Interviewer: The target here is antibiotic biosynthesis monooxygenase, a bacterial protein, and the binder is an antibody Fv with a heavy chain (HC) and a light chain (LC). The target sequence is: MVIQYVRYKIEKEDAEKFIAAHRKASEELDNSEVCLGHELTQCEEDPERFILRIEWSSVEDHMNGFRKSVQFRKVFEQIGFFLDAVEEMNHYHLTDIASRRAKGNDIPLSGV
The starting heavy and light chains are: VH: QVQLQHSGGGLEQPGGSLRISCAASGFKKSNGIFSWVRQAPGKGLQWVSTILSIIRMTHYADSVRGRFTVSRDTSKNMVYLQMNSLRVEDTALYYCVKKPGKEEFWGQGTLVTVSS VL: DIQMTQSPATLSVSPGETVTLSCRASQSVGVNLAWYRHKAGQAPMILVSGLLERASGAPARFSGSGYGTEFTLTITSLQSEDFAVYYCLQVFSATNTFGQGTKVEVK

In silico complex, binder last:
Amino acid sequence: MVIQYVRYKIEKEDAEKFIAAHRKASEELDNSEVCLGHELTQCEEDPERFILRIEWSSVEDHMNGFRKSVQFRKVFEQIGFFLDAVEEMNHYHLTDIASRRAKGNDIPLSGV
Amino acid sequence: QVQLQHSGGGLEQPGGSLRISCAASGFKKSNGIFSWVRQAPGKGLQWVSTILSIIRMTHYADSVRGRFTVSRDTSKNMVYLQMNSLRVEDTALYYCVKKPGKEEFWGQGTLVTVSS
Amino acid sequence: DIQMTQSPATLSVSPGETVTLSCRASQSVGVNLAWYRHKAGQAPMILVSGLLERASGAPARFSGSGYGTEFTLTITSLQSEDFAVYYCLQVFSATNTFGQGTKVEVK
Repeated sequence: MVIQYVRYKIEKEDAEKFIAAHRKASEELDNSEVCLGHELTQCEEDPERFILRIEWSSVEDHMNGFRKSVQFRKVFEQIGFFLDAVEEMNHYHLTDIASRRAKGNDIPLSGV
Repeated sequence: QVQLQHSGGGLEQPGGSLRISCAASGFKKSNGIFSWVRQAPGKGLQWVSTILSIIRMTHYADSVRGRFTVSRDTSKNMVYLQMNSLRVEDTALYYCVKKPGKEEFWGQGTLVTVSS
Repeated sequence: DIQMTQSPATLSVSPGETVTLSCRASQSVGVNLAWYRHKAGQAPMILVSGLLERASGAPARFSGSGYGTEFTLTITSLQSEDFAVYYCLQVFSATNTFGQGTKVEVK
């Protein structure tokens, strides 16, 4: 499993259009077996900045699998206009340094 | 002070090879989308190729796929078009195009002539 | 590939007139269509970018409209530099395609 981070700089007047386009693109990400998760976040300190975080099964599955799929073609149709706003895109593997605190004690997780 | 400087054009024979290039200078953002667009004599504009180097992606028009290769040297702000298996119909003025955001900048073009 | 068809092929007009140029796509391209002016001896100039917004540095007399398969470029109060060839370009698919062009010439 690898994590892709995509760093965007989107002008304020385009932010709503960008989020709407990405929402449509996320449906196609959900249809891909090699996309293990994704999230789009907006910077609190600078609302023009966004990070798209995507978990892929591997770099190979992303670059040589997903990039050749019908799902990717549909993603490109939705977000292609915004790709010139990408400032950085790379793949990262997790180290063993990670921690997550469960939200709310005594709240059981449903259907894992 | 934004400039796109062309080089590498000229005359070549059918079946030959030629590399044309475009140097980008004066841009605040060094990355971005580059395209090649050409115009054959007496014809309209034709998109040839696009490179989105930061996401490691290239696209080609059907008429050039397998013969032309677009590439970029980001350290030098250079974009290249390697043209192999040249045909007479590849004769055109070739423009490089850089798209930083909602702006778009065109070079003045370089002439490629393919004839016997 | 998505085919782009422009009309009319040639338009003869006088300075100061308002003109409308048409572009039709063979399939929906949403709003992902750009317009260019190409004067002889110069590089093309973008007038309307994707999302049908006037491009930075384009004169205010240019506006684009449309959605899906039907698009128009409107030029109000046509100036001497506007006698040129105009192209639409779909930027929806990864394989972009230009229309064949509309020549705007002096009457």
How does this starting design sit on the target?

Designer: Residues are numbered sequentially along each chain, not by an antibody scheme. In the model, the heavy chain does most of the work. HC Ile54, Ile55, Arg56 and Met57, all in CDR-H2, run along a strip of the target that includes Arg67, Phe72, Phe76, Leu83 and the strand from Glu87 to Asn90. In CDR-H3, HC Gly101 makes a backbone hydrogen bond to target Asp84, and HC Lys102 forms a salt bridge with target Asp14. The light chain covers the neighbouring helix, where LC Leu51, Phe92 and Ala94 touch target Phe81, Glu77 and Phe76.

Interviewer: How solid is that picture?

Designer: It is computed throughout. The structures are models, and so is every verdict on whether a replacement strengthens, weakens or leaves binding alone; nothing here is measured in a laboratory.

Interviewer: Take HC I54S, in CDR-H2. What happens?

Designer: The variant is predicted to bind more weakly, so the starting design remains the working design. Ile54 packs on target Val86, Glu87 and Glu88, while Ser54 keeps only Val86. HC Arg56 also loses its packing on target Met63. A likely reason is that serine is too small and polar to replace the greasy surface of isoleucine.

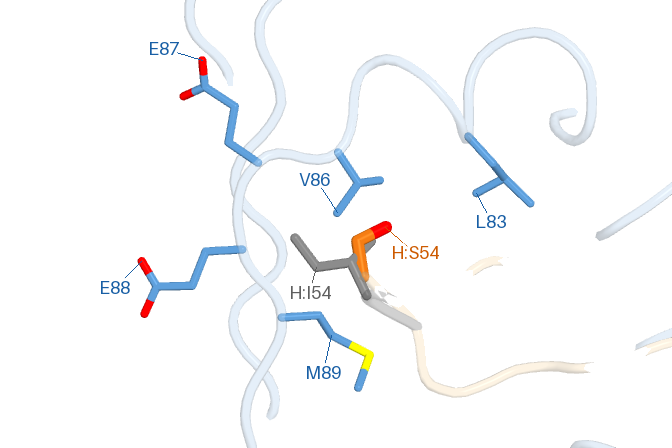
HC I54S in close-up, with the old side chain in gray, the new one in orange and target residues Leu83, Val86, Glu87, Glu88 and Met89 in blue. Dashes in these pictures mark polar contacts in a single prediction; the text follows the consensus of the predictions, so the two can differ.

Interviewer: Now two replacements together: HC M57D in CDR-H2 and HC G101N in CDR-H3.

Designer: The pair comes out level with the working design, which stays unchanged. Met57 packs on target Arg67, Phe72 and Phe76, and Asp57 hardly reaches any of them. Asn101 gives up the glycine's backbone hydrogen bond to target Asp84, but its side chain bonds to the backbone of target Phe81 and packs there too. HC Lys102 also gains a salt bridge with target Glu13. Losses at one site may be offset by gains at the other, but the pair can't show what either replacement does alone.

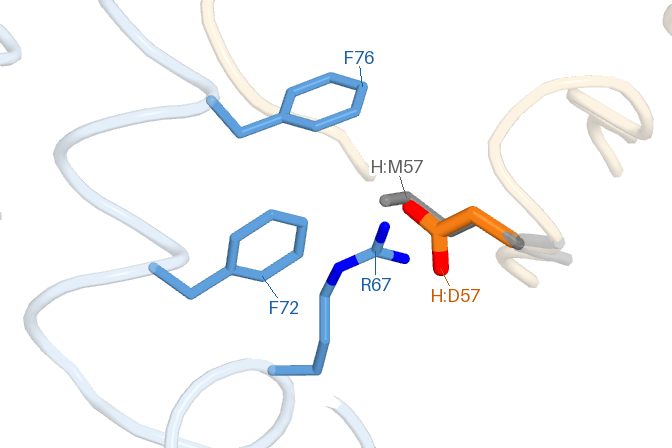
HC M57D in close-up, with target residues Arg67, Phe72 and Phe76.

Interviewer: On the light chain, what does N32Y in CDR-L1 do?

Designer: It is predicted to bind more tightly, and it becomes the working design. Asn32 has only marginal contact with target Glu77 and Phe81. Tyr32 packs on target Phe81 and Phe82, and its side chain hydrogen-bonds to the backbone of Gln78. Elsewhere, HC Lys102 picks up salt bridges with target Glu11 and Glu13. The simplest inference is that an aromatic ring suits a patch lined with phenylalanines.

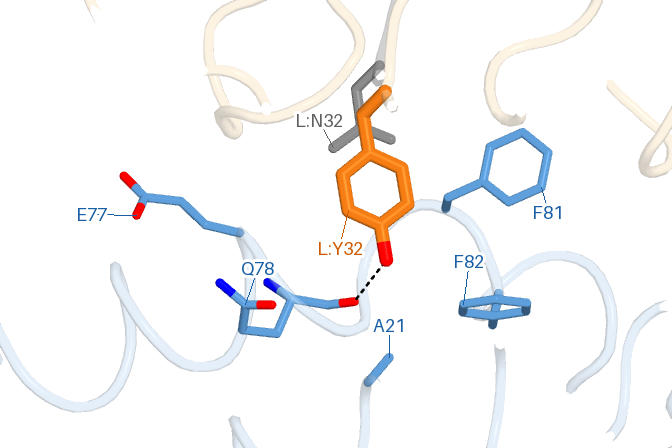
LC N32Y in close-up, with target residues Ala21, Glu77, Gln78, Phe81 and Phe82.

Interviewer: With Tyr32 in place, consider HC G101R.

Designer: This variant also comes out ahead in the prediction and is carried forward. Gly101 offers only its backbone hydrogen bond to target Asp84. Arg101 trades that for salt bridges with target Glu11, Asp14 and Asp84, and packs on Glu11, Asp84 and Ala85. HC Lys102 loses its salt bridge with Glu11 in the process. A long, positively charged side chain plausibly suits such an acidic corner.

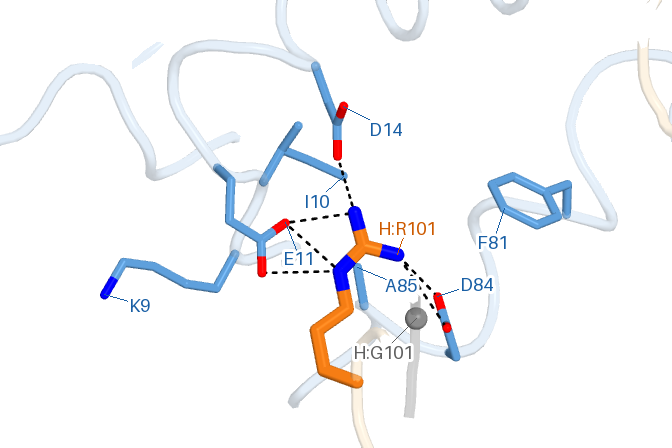
HC G101R in close-up, with target residues Lys9, Ile10, Glu11, Asp14, Phe81, Asp84 and Ala85.

Interviewer: And LC S93M, in CDR-L3?

Designer: It falls behind in the prediction, so the working design keeps Ser93. Serine sits at the fringe of target Phe76 and Glu77, and methionine, though larger, gains no real hold on either. Meanwhile HC Arg101 loses its contacts with target Glu11, and HC Arg56 loses its hydrogen bond to the backbone of Met89. The added bulk seems to buy nothing locally, though why the distant contacts shift isn't clear.

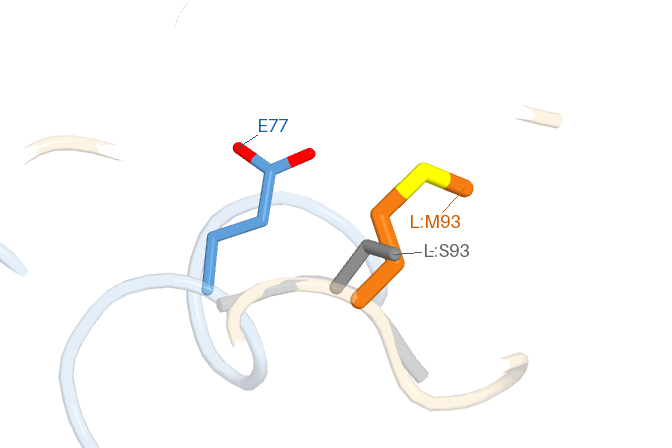
LC S93M in close-up, with target residue Glu77.

Interviewer: Back to the heavy chain: what if Arg101 becomes histidine, R101H?

Designer: Binding is predicted to be weaker, and Arg101 stays. His101 still hydrogen-bonds to target Asp14 and Asp84 and packs on Asp84, but the three salt bridges are gone, along with the packing on Glu11 and Ala85. Histidine is shorter and usually carries little positive charge, which probably makes it a poorer match for these acids.

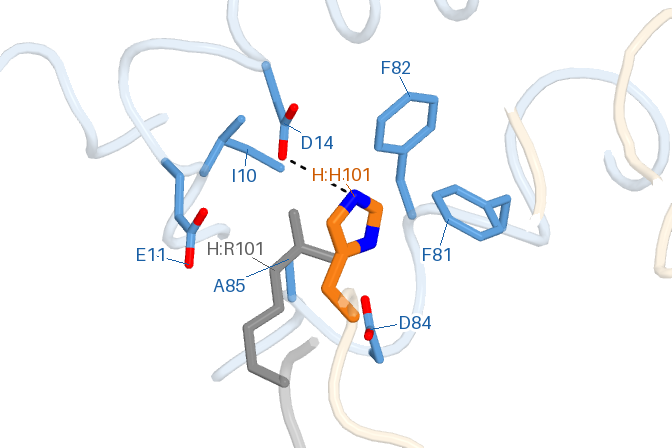
HC R101H in close-up, with target residues Ile10, Glu11, Asp14, Phe81, Phe82, Asp84 and Ala85.

Interviewer: HC I55T puts a threonine in the middle of CDR-H2. How does it fare?

Designer: Much worse: the predicted loss of binding is large, and the working design keeps Ile55. The backbone hydrogen bond to target Arg67 survives, as does packing on Val86 and Met89, but Leu83 is lost. HC Arg101 and Lys102 also lose their contacts with target Glu11. Threonine's polarity may be the problem against these greasy neighbours, although the local contacts alone look too modest a change to explain so big a drop.

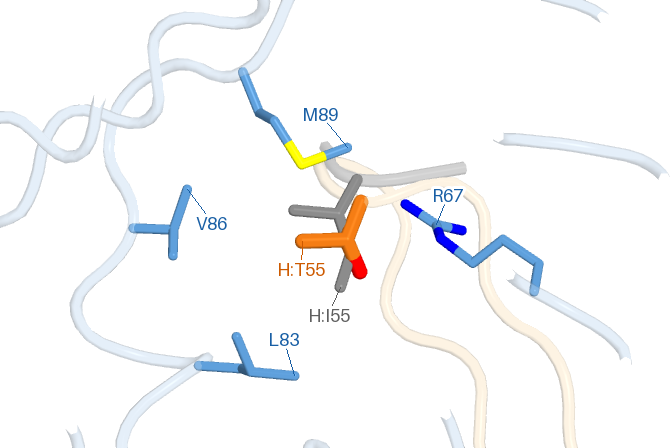
HC I55T in close-up, with target residues Arg67, Leu83, Val86 and Met89.

Interviewer: Another pair, then: HC L52Y in CDR-H2 with LC L51S in CDR-L2.

Designer: Together they are predicted to bind more tightly, and both enter the working design. HC Leu52 packs on target Leu83; Tyr52 keeps that and adds Phe76. LC Leu51 packs on target Phe81 and Phe82, and Ser51 holds only Phe81. HC Lys102 gains a backbone hydrogen bond to target Asp84, while LC Tyr32 loses its bond to the backbone of Gln78. The added aromatic contact is a plausible source of the gain, but with no variant separating the two, the credit remains shared.

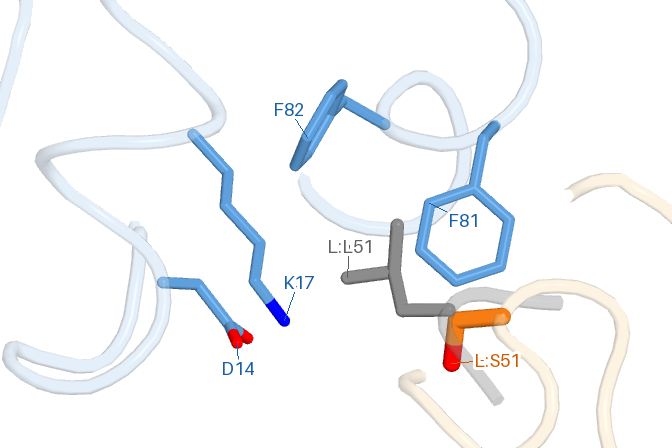
LC L51S in close-up, with target residues Asp14, Lys17, Phe81 and Phe82.

Interviewer: What about HC I55V combined with LC A94E, in CDR-L3?

Designer: No real difference is predicted, and the working design stands. Ile55 now packs on target Leu83 and Met89; Val55 swaps Leu83 for Val86 and keeps the backbone hydrogen bond to Arg67. LC Ala94 packs on target Phe76, and Glu94 adds packing and a salt bridge with Arg73. Against that, HC Met57 loses its packing on Arg67. The new salt bridge brings no visible benefit to the pair, perhaps because such charges already interact well with water.

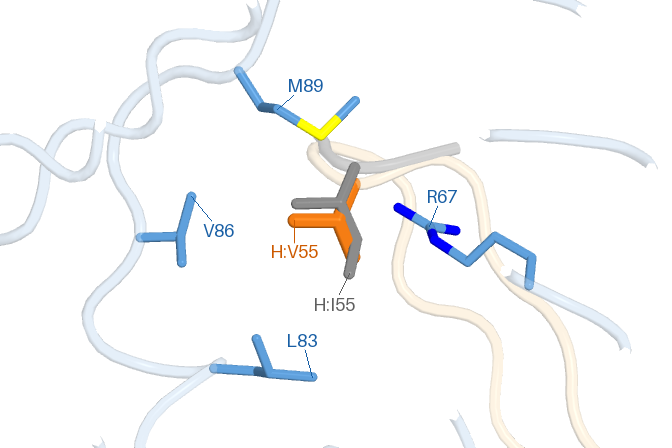
HC I55V in close-up, from the variant that also carries LC A94E, with target residues Arg67, Leu83, Val86 and Met89.

Interviewer: LC F92Y, also in CDR-L3, adds just a hydroxyl group. Does it matter?

Designer: Not noticeably; it ranks alongside the working design, which keeps Phe92. Both side chains pack on target Glu77, and tyrosine adds a hydrogen bond to that same residue. The ring is probably the main contributor here, with the extra bond worth little overall.

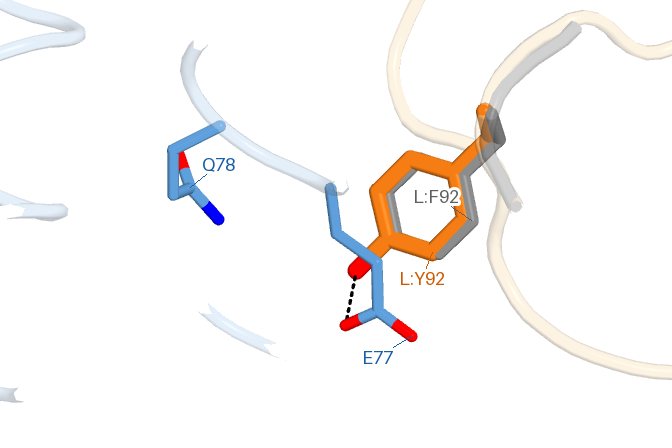
LC F92Y in close-up, with target residues Glu77 and Gln78.

Interviewer: Position 93 of the light chain comes up again, this time as S93P.

Designer: This one comes out behind in the prediction, and Ser93 remains. Proline, like serine, has only slight contact with the target, near Phe76 and Glu77. HC Arg101 gains packing on target Phe81 but loses both its packing and its salt bridge with Glu11, and HC Met57 lets go of Arg67. Methionine at this position also comes with the loss of the Arg101 contacts to Glu11. The contacts at position 93 itself don't explain either result.

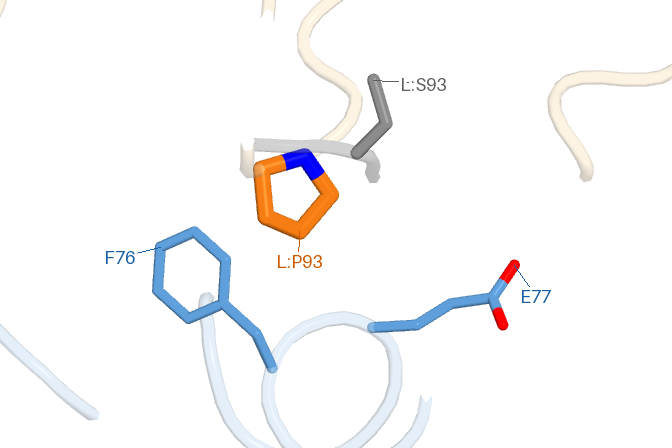
LC S93P in close-up, with target residues Phe76 and Glu77.

Interviewer: Does HC I55V behave differently on its own?

Designer: No, it too is predicted to bind about as well as the working design, which doesn't change. Valine again exchanges packing on target Leu83 for Val86, and keeps Met89 and the backbone hydrogen bond to Arg67. Valine is close to threonine in size but isn't polar, so the comparison suggests that position 55 needs a greasy side chain more than an exact shape.

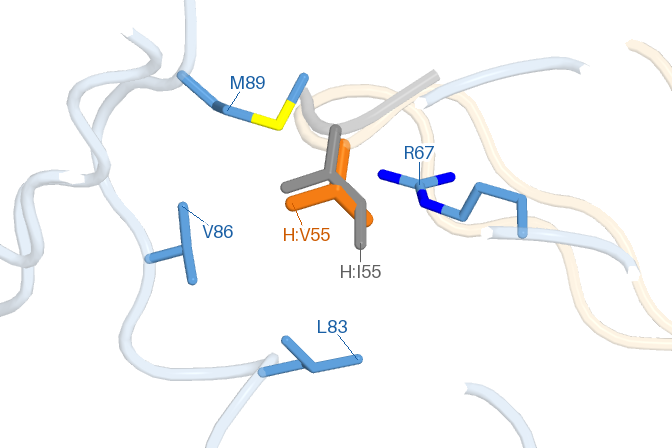
HC I55V alone in close-up, with target residues Arg67, Leu83, Val86 and Met89.

Interviewer: LC G50I, in CDR-L2, gives a bare position a large side chain. What follows?

Designer: Weaker predicted binding, so Gly50 stays. Glycine scarcely meets target Phe81, whereas Ile50 packs on it. Yet HC Asn31 loses its hydrogen bond to the backbone of target Asp84, and HC Arg101 loses its packing on Glu11 and Asp84 while gaining other contacts at Phe81 and Asp84. The new bulk may disturb a neighbourhood that is already well packed.

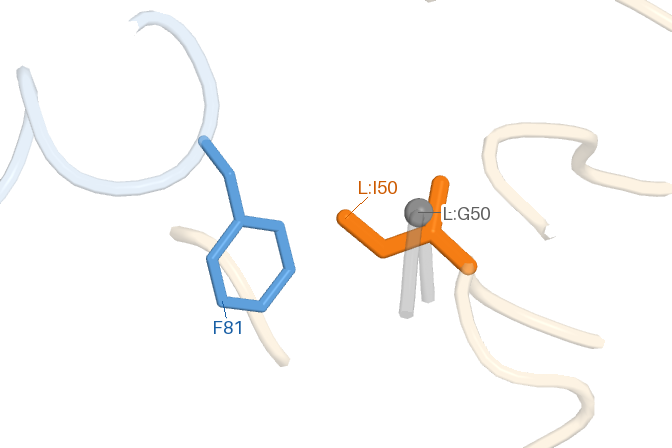
LC G50I in close-up, with target residue Phe81.

Interviewer: And HC R101D, which reverses the charge at that position?

Designer: The prediction puts it behind, and Arg101 is retained. All of arginine's packing and salt bridges disappear, and Asp101 instead places a negative charge close to target Glu11. HC Lys102 also loses its salt bridge with Glu13 and its backbone hydrogen bond to Asp84. Repulsion between like charges is the natural inference.

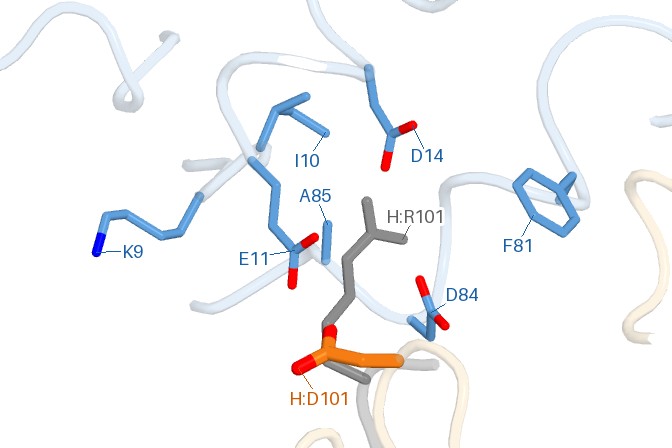
HC R101D in close-up, with target residues Lys9, Ile10, Glu11, Asp14, Phe81, Asp84 and Ala85.

Interviewer: HC I54V returns to the position where serine was placed. What does valine do?

Designer: It matches the working design in the prediction, so nothing changes. Ile54 packs on target Glu87 and Glu88, and Val54 keeps only Glu88. Losing that contact appears tolerable as long as the side chain stays greasy, which serine's does not.

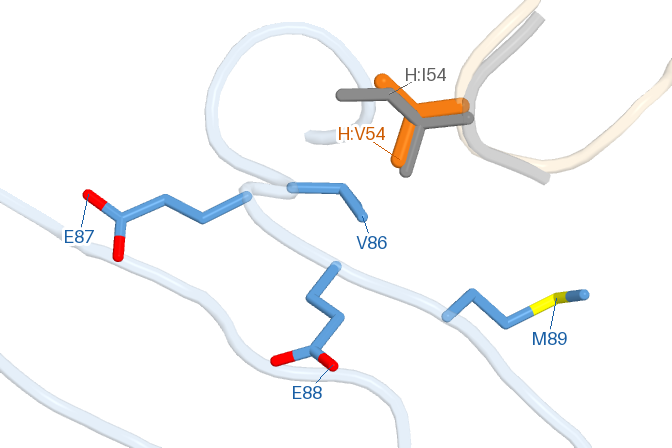
HC I54V in close-up, with target residues Val86, Glu87, Glu88 and Met89.

Interviewer: Which design is best overall?

Designer: It is the working design as it now stands, with HC L52Y, HC G101R, LC N32Y and LC L51S. It is predicted to bind far more tightly than the starting design, and the model is confident about how it sits. Its sequence is: VH: QVQLQHSGGGLEQPGGSLRISCAASGFKKSNGIFSWVRQAPGKGLQWVSTIYSIIRMTHYADSVRGRFTVSRDTSKNMVYLQMNSLRVEDTALYYCVKKPRKEEFWGQGTLVTVSS VL: DIQMTQSPATLSVSPGETVTLSCRASQSVGVYLAWYRHKAGQAPMILVSGSLERASGAPARFSGSGYGTEFTLTITSLQSEDFAVYYCLQVFSATNTFGQGTKVEVK

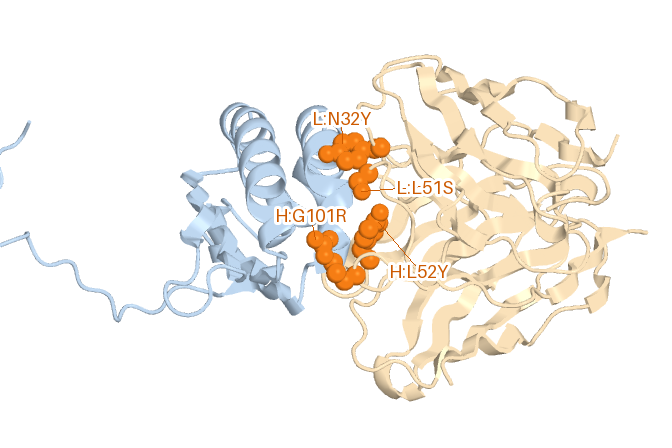
The whole final complex, with the target in pale blue, the binder in pale orange and the side chains that differ from the start as orange spheres.

Interviewer: So what does this target want from a binder?

Designer: The predictions favor three things. The first is a greasy CDR-H2: HC positions 54 and 55 accept isoleucine or valine, but serine at 54 and especially threonine at 55 are costly. The second is positive charge facing target Glu11, Asp14 and Asp84. At HC 101, arginine is favored over glycine, histidine and aspartate, with Lys102 beside it adding salt bridges to Glu13 and Asp14.

The third is aromatic side chains against the target's phenylalanines. Tyrosine at LC 32 is the clear case, and either phenylalanine or tyrosine serves at LC 92. Tyrosine at HC 52 fits the pattern, but it arrives together with serine at LC 51, so its own share is unknown. The effect of losing Met57 is equally unresolved, because aspartate there is only seen alongside G101N.

What to avoid is negative charge at HC 101, polar replacements at HC 54 and 55, and changes at the light-chain positions that scarcely touch the target. Isoleucine at LC 50 and methionine or proline at LC 93 are all predicted to weaken binding, even where a new contact forms.